The target was a kinesin light chain from Emiliania huxleyi, possibly a single domain of it: MQKHGHPDIATALNNLADTCYLQGALEEAERLQRELWSFQRERLGDGHPQTLKVMGILLPVTLTAQGRFAEAMGLCSEAGSQMDEHLGEMHPHTIAAAALREVLAAHALYSAPPPI

The starting binder was a nanobody, numbered here sequentially along its chain: EVQLVESGGGLVQAGGSLRLSCAASGSIFSMSVMGWYRQAPGKQRVVVASIFSSGRIQYSNSVKGRFTISRDNAKNTVYLQMNSLKPEDTAVYYCWLWLSPYFEYWGQGTQVTVSS

Structure prediction before any mutation:
Amino acid sequence: MQKHGHPDIATALNNLADTCYLQGALEEAERLQRELWSFQRERLGDGHPQTLKVMGILLPVTLTAQGRFAEAMGLCSEAGSQMDEHLGEMHPHTIAAAALREVLAAHALYSAPPPI
Amino acid sequence: EVQLVESGGGLVQAGGSLRLSCAASGSIFSMSVMGWYRQAPGKQRVVVASIFSSGRIQYSNSVKGRFTISRDNAKNTVYLQMNSLKPEDTAVYYCWLWLSPYFEYWGQGTQVTVSS
């Protein structure tokens, strides 16, 4: 019904951020992900699966690639708590956030590398 | 490149058992999450069980107490022991490996059919 409204904007921001991340333009990816997070929060609310995905998975992965481990852990942990509450422990986003927290706690290098 | 190869599916009578295996080839990540999803005809792919690098395990309610997931990091293999099988467990079972939202891998699937 609303094919050209807010879903198109969110999809465009997400696709561009993904492209920037994979090309190694991490600062631009972060900027776009923060814009997407703000857009989804206002449109869908703080506890919505799409909002929590940006906050707790996408943005923390970009921050991890930048070496900003403490900030990534903070966002991933806060969003993970909200995912447990709103989505449940078996939801794909909740599982992904938990996996990322394990990576961050170990200070591992298994986060997605930028494209060469 | 990570590749996932499932084995162990087949036809079994209700009440029977099957053991699924999934071997990961290529670069091996001890920090990954591995697991099993299933897709019954006409339904969405859903999580069955996951096992984190820490050894933490989660099961869907429908299989808890009947299925056991385990992991052998030396062999880069995840297993799913399926006991007390029911016709409702009939599905294609997919092995899953998650490193990040950008590096997620799936096997081609193995059919499990439980006859009454």
């Amino acid at each position: 019904m609303q094919k050209h409204g807010h879903p198109d904007i969110a999809t465009a921001l997400n696709n561009l951020a993904d492209t920037c991340y994979l090309q190694g333009a991490l600062e631009e990816a972060e900027r776009l992900q923060r814009e997407l997070w703000s857009f989804q929060r206002e449109r869908l609310g703080d506890g919505h699966p799409q909002t929590l995905k940006v906050m707790g998975i996408l943005l923390p992965v970009t921050l991890t690639a930048q070496g900003r481990f403490a900030e990534a852990m903070g966002l991933c942990s806060e969003a993970g708590s909200q995912m447990d509450e709103h989505l449940g422990e078996m939801h794909p986003h909740t599982i992904a956030a938990a996996a990322l927290r394990e990576v961050l706690a170990a200070h591992a290098l298994y986060s997605a590398p930028p494209p060469i | 490149e990570v590749q996932l190869v499932e084995s162990g599916g087949g036809l079994v009578q209700a009440g029977g058992s099957l053991r699924l295996s999934c071997a990961a080839s290529g670069s091996i990540f001890s920090m990954s999450v591995m697991g099993w999803y299933r897709q019954a005809p006409g339904k969405q792919r859903v999580v069955v069980a996951s096992i984190f690098s820490s050894g933490r395990i989660q099961y869907s309610n429908s299989v808890k107490g009947r299925f056991t997931i385990s992991r052998d990091n030396a062999k880069n293999t995840v297993y799913l022991q399926m006991n007390s099988l029911k016709p409702e467990d009939t599905a294609v079972y997919y092995c899953w490996l998650w490193l990040s939202p950008y590096f997620e891998y799936w096997g081609q699937g193995t059919q499990v059919t439980v006859s009454s």

The site was mostly helical. On the target, Ile95, Ala96, Ala98 and Ala99 formed a nonpolar patch between the loop residue Met90 and the acidic Glu102. A second patch combined Tyr21, Leu22, Ile57, Leu58 and Val61 with the charged Asp18.

All structures and outcomes here were computed rather than measured, with each mutation's effect inferred from the predicted interface. Each design was built on and compared with the best one so far, called the template.

## Design 1: S100F

As a result of S100F, predicted affinity was lost. The binder's Ser100, in CDR3, had no steady contact with the target, and with phenylalanine there the complex could not be modelled reliably. A large ring may have crowded the loop. The template stayed unchanged.

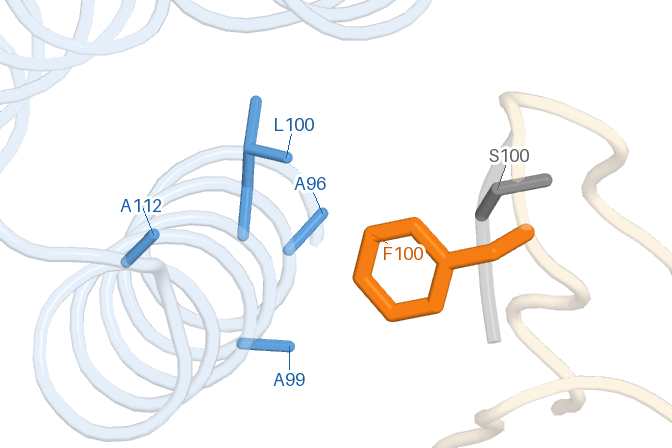
S100F near target Ala96, Ala99 and Leu100, with the old side chain gray, the new one orange and target residues blue. Here and below, any dashes link polar atoms that lie close in one sampled model; the text follows the consensus of the predictions, so the two can differ.

## Design 2: F52I+Y102L

With F52I+Y102L, predicted affinity fell. Phe52 in CDR2 had rested against target Ala98, Ala99 and Glu102. Tyr102 in CDR3 had hydrogen-bonded to target Asp18 and touched Tyr21, Leu22 and Val61. Replacing both rings with aliphatic groups left no convincing binding arrangement, though either change could have been responsible. Neither was kept.

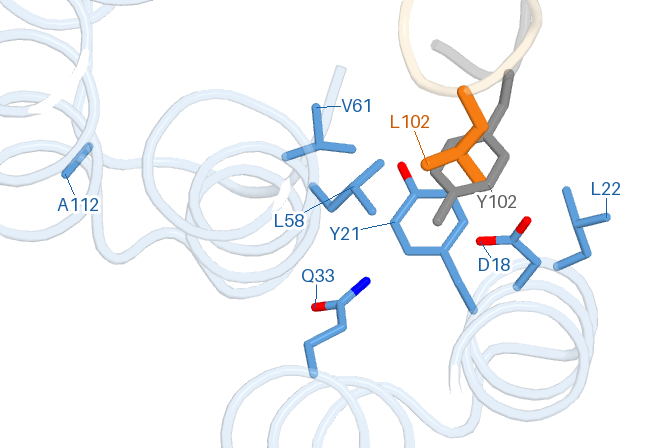
Y102L among target Asp18, Tyr21, Leu22 and Val61.

## Design 3: Q58K

Following Q58K, the binder was predicted to bind more weakly. Its Gln58, in CDR2, had lain against target Met90, whereas the lysine version found no clear placement. A longer, charged side chain may have suited that nonpolar neighbor poorly, and glutamine stayed.

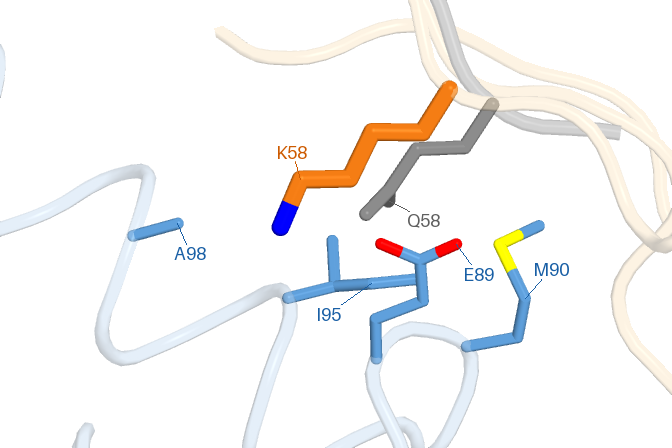
Q58K beside target Glu89, Met90 and Ile95.

## Design 4: F52Y

F52Y made the binder less sticky in the prediction, and was dropped. Tyrosine adds only a hydroxyl, yet the docking became uncertain. The snug contact between the binder's ring and target Ala98 and Ala99 perhaps offered that polar group neither room nor a partner.

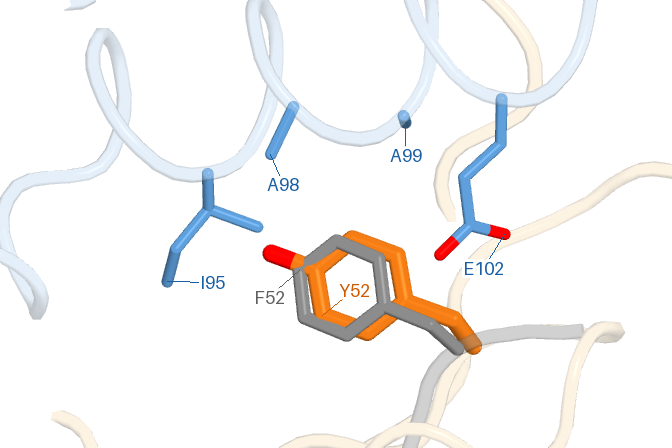
F52Y against target Ala98, Ala99 and Glu102.

## Design 5: Y102F

As a result of Y102F, computed affinity declined. Phenylalanine preserved the binder's ring but removed the hydroxyl suited to bonding with target Asp18, and no dependable complex emerged. This suggested that nonpolar packing alone was insufficient here, so tyrosine remained.

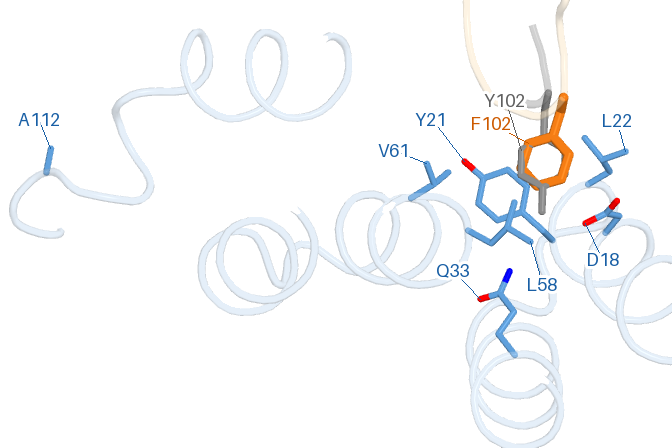
Y102F near target Asp18, Tyr21, Leu22 and Gln33.

## Design 6: W96Y

For W96Y, predicted binding worsened. The binder's Trp96, at the base of CDR3, had pressed on target Ile95. The tyrosine variant could not be placed with confidence, possibly because a smaller, more polar ring covered the isoleucine less well. Tryptophan was retained.

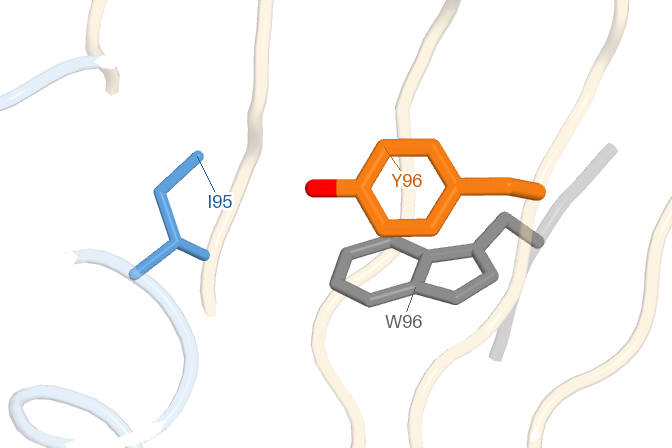
W96Y next to target Ile95.

## Design 7: S54K

With S54K, modelled affinity dropped. Ser54 in CDR2 had hydrogen-bonded to target Glu102. Lysine could in principle pair with that acid, but the binder's position became unclear. A short hydrogen-bond donor probably fitted the spacing better, and serine stayed.

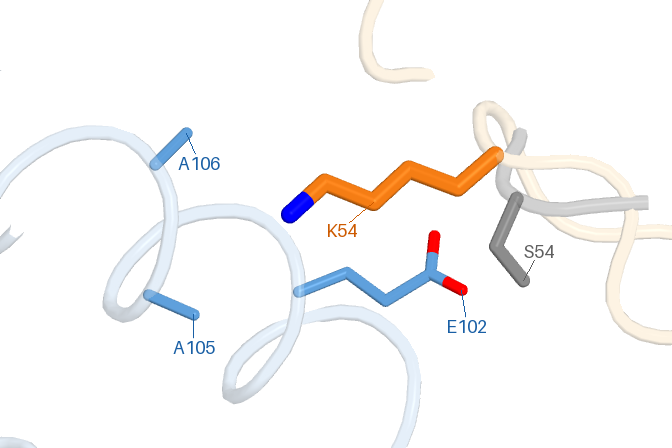
S54K near target Glu102, Ala105 and Ala106.

## Design 8: S53A

Following S53A, the binder was expected to bind more strongly. This CDR2 position only grazed target Glu102, as either serine or alanine. However, the binder's Arg56, which had started near the like-charged target Arg101, now formed a salt bridge with Glu102. Alanine may have helped the loop settle into a shape that allowed this pairing. The design became the template.

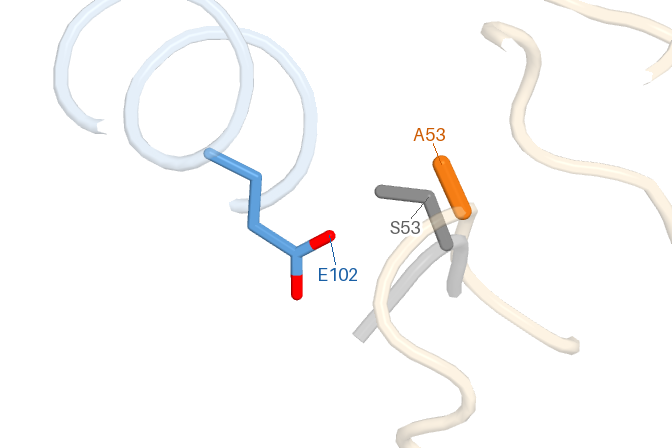
S53A beside target Glu102.

## Design 9: F52Y

On the new template, F52Y left the binder far less sticky in the prediction. Its Phe52 now touched target Ile95 as well as Ala98, Ala99 and Glu102, and tyrosine again gave no trustworthy complex. The repeat supported the idea that this spot disfavored a polar tip on the ring. Phenylalanine was kept.

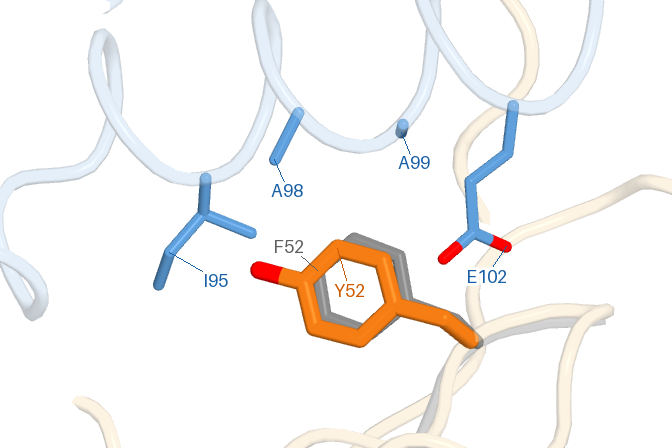
F52Y facing target Ile95, Ala98, Ala99 and Glu102.

## Design 10: Q58V

As a result of Q58V, predicted affinity decreased. In this template, the binder's Gln58 touched target Glu89 and Met90 and hydrogen-bonded to Glu89. Valine still touched both but could not make that bond, and the salt bridge from binder Arg56 to target Glu102 also vanished. Glutamine, polar but uncharged, seemed a better compromise than valine or lysine, and it remained.

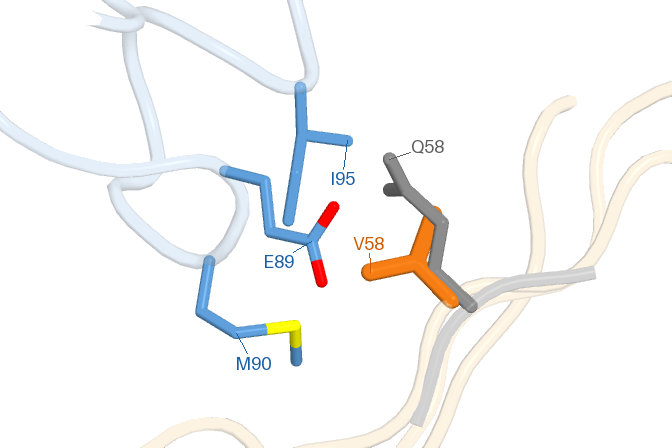
Q58V beside target Glu89 and Met90.

## Design 11: S54W+P101S

For S54W+P101S, computed binding worsened sharply. The binder's Ser54 had held target Glu102 through two hydrogen bonds, one involving backbone, while Pro101 in CDR3 had nestled against target Ile57, Leu58 and Val61. No reliable arrangement survived. Tryptophan might have crowded the first site, or serine loosened the second, but their effects could not be separated. Both were discarded.

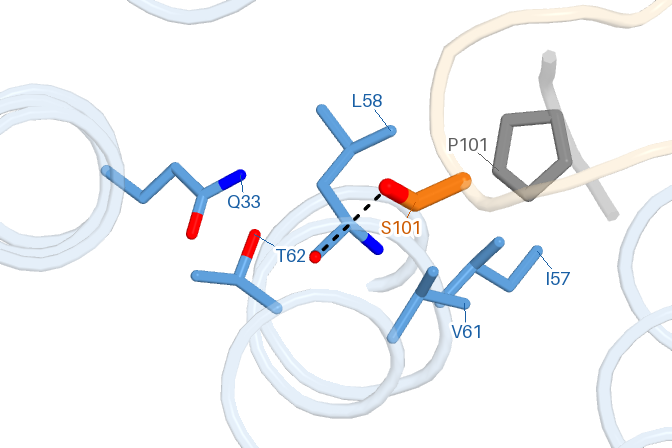
P101S near target Ile57, Leu58 and Val61.

## Design 12: Y59L

With Y59L, predicted affinity rose. The binder's Tyr59, in CDR2, only brushed target Met90, and leucine did the same, so the contacts did not explain the gain. The mutation joined S53A in the template.

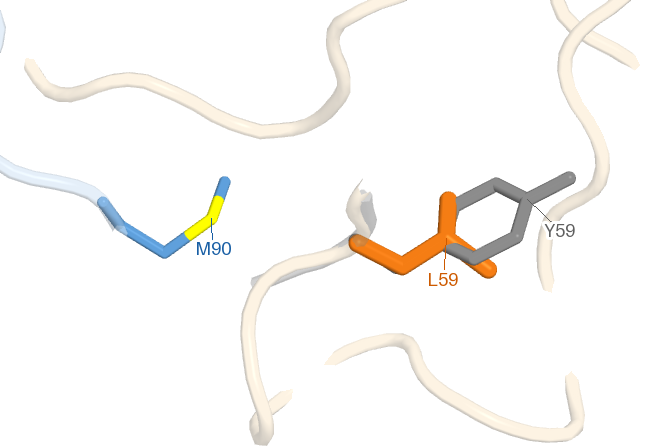
Y59L near target Met90.

## Design 13: S32G

Following S32G, the binder was modelled as binding more strongly. Neither residue at this CDR1 position made steady contact with the target. Still, binder Val33 gained a contact with target Ile95, and binder Trp98 gained one with target Ile57. Glycine's backbone freedom may have let these nonpolar side chains seat more closely. S32G was carried forward.

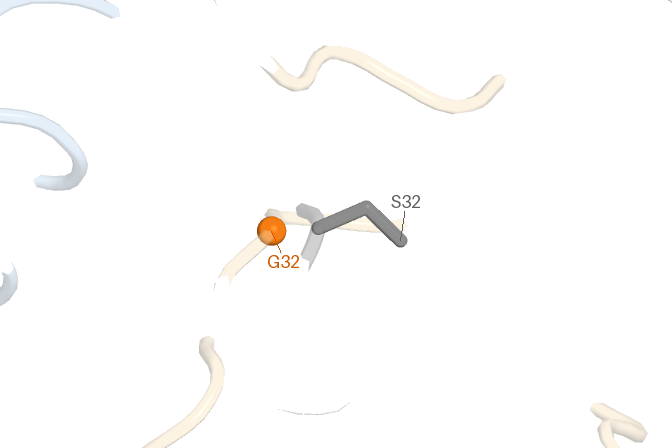
S32G, with no target residue close enough to be drawn.

## Design 14: F29L+M34T

F29L+M34T made the binder stickier in the prediction, and both mutations entered the template. Neither CDR1 position touched the target steadily, before or after. A change in the loop's internal packing was one possibility, but the contacts offered no explanation, and neither mutation could be credited alone.

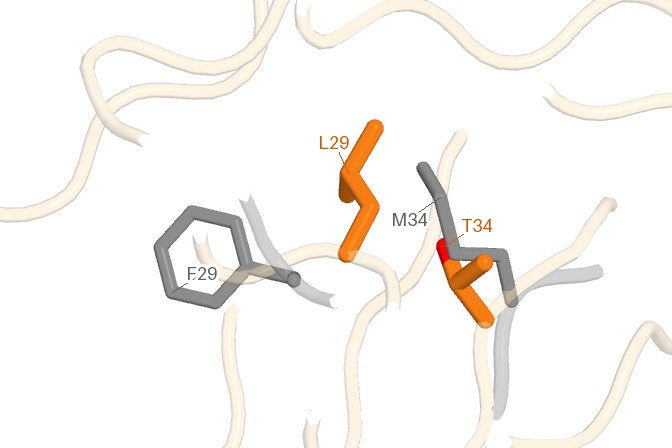
F29L+M34T, with no target residue near enough to be drawn.

## Design 15: S100N

As a result of S100N, predicted affinity was neither clearly gained nor lost. The binder's asparagine reached target Val61, where serine had made no lasting contact, but a polar amide probably gains little from touching valine. The position appeared to accept a modest side chain more readily than the earlier phenylalanine. The template kept serine.

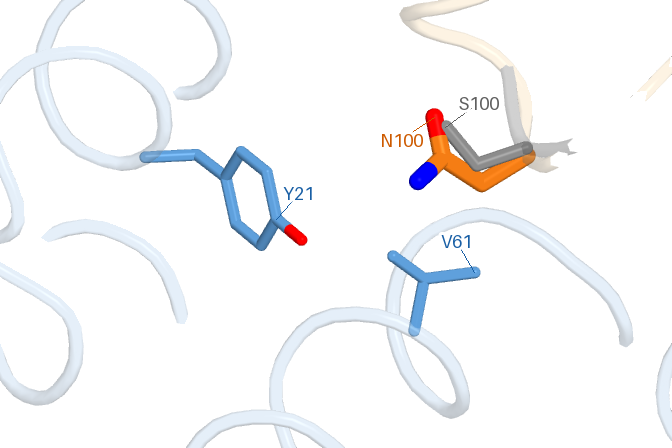
S100N near target Tyr21 and Val61.

## Design 16: M31L

For M31L, predicted binding held about steady. Met31 in CDR1 had begun against target Val103, Ala106 and Tyr110, but by now leaned on Pro115. Leucine instead just grazed Val103. Such shifting contacts suggested a peripheral position that tolerated either nonpolar residue. The mutation was not adopted.

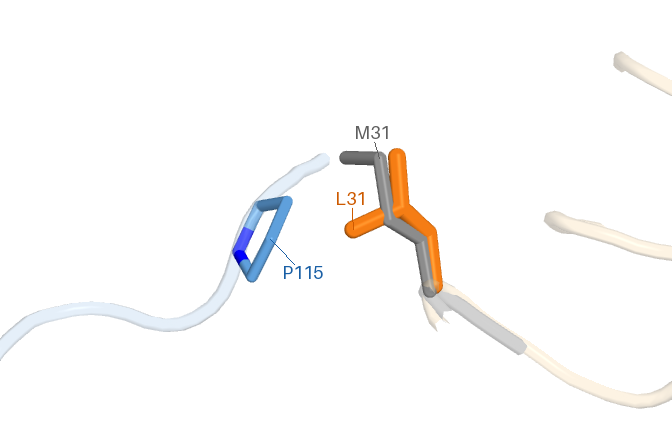
M31L near target Pro115.

## Design 17: Y102I

With Y102I, predicted affinity fell steeply. The binder's Tyr102 now hydrogen-bonded to target Gln33 as well as Asp18, while lying against Tyr21 and Leu22. Isoleucine offered neither ring nor hydroxyl, and the complex could no longer be modelled with confidence. As with phenylalanine, the missing hydrogen bonding probably mattered. Tyrosine stayed.

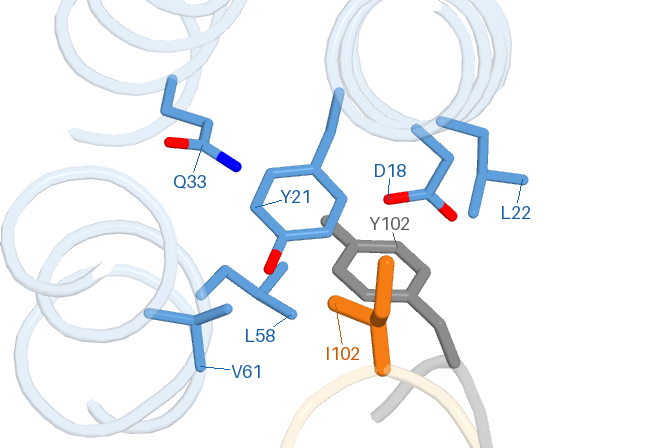
Y102I among target Asp18, Tyr21, Leu22 and Gln33.

## What the predictions favored

The best binder was design 14, carrying F29L+S32G+M34T+S53A+Y59L. It was predicted to bind far better than the starting nanobody, with a confidently modelled interface.

Its sequence was: EVQLVESGGGLVQAGGSLRLSCAASGSILSMGVTGWYRQAPGKQRVVVASIFASGRIQLSNSVKGRFTISRDNAKNTVYLQMNSLKPEDTAVYYCWLWLSPYFEYWGQGTQVTVSS

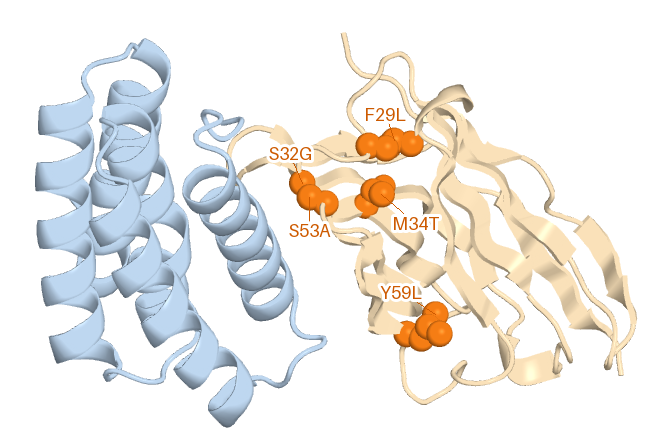
The final complex, with the target pale blue, the binder pale orange and side chains that differ from the start shown as orange spheres.

The predictions favored nonpolar cover for the target's Ile95 to Ala99 patch, supplied by the binder's Val33, Val47, Phe52, Trp96 and Trp98. Around target Glu102, they favored a small hydrogen-bond donor at binder position 54 and a salt bridge from Arg56. Beside target Met90, the binder's neutral Gln58 did best, although its bond to Glu89 was absent from the final model.

On the other patch, the binder's compact Pro101 covered target Ile57, Leu58 and Val61, though it was never changed alone. Binder position 102 called for tyrosine, with a ring for target Tyr21 and Leu22 and a hydroxyl for Asp18 and Gln33.

The changes to avoid in the binder were adding a hydroxyl at 52, removing one at 102, shrinking Trp96 to tyrosine, and placing lysine at 54 or 58, valine at 58 or a bulky ring at 100. Every predicted gain came from smaller side chains at CDR1 and CDR2 positions with little or no target contact, while the main contact residues were left intact.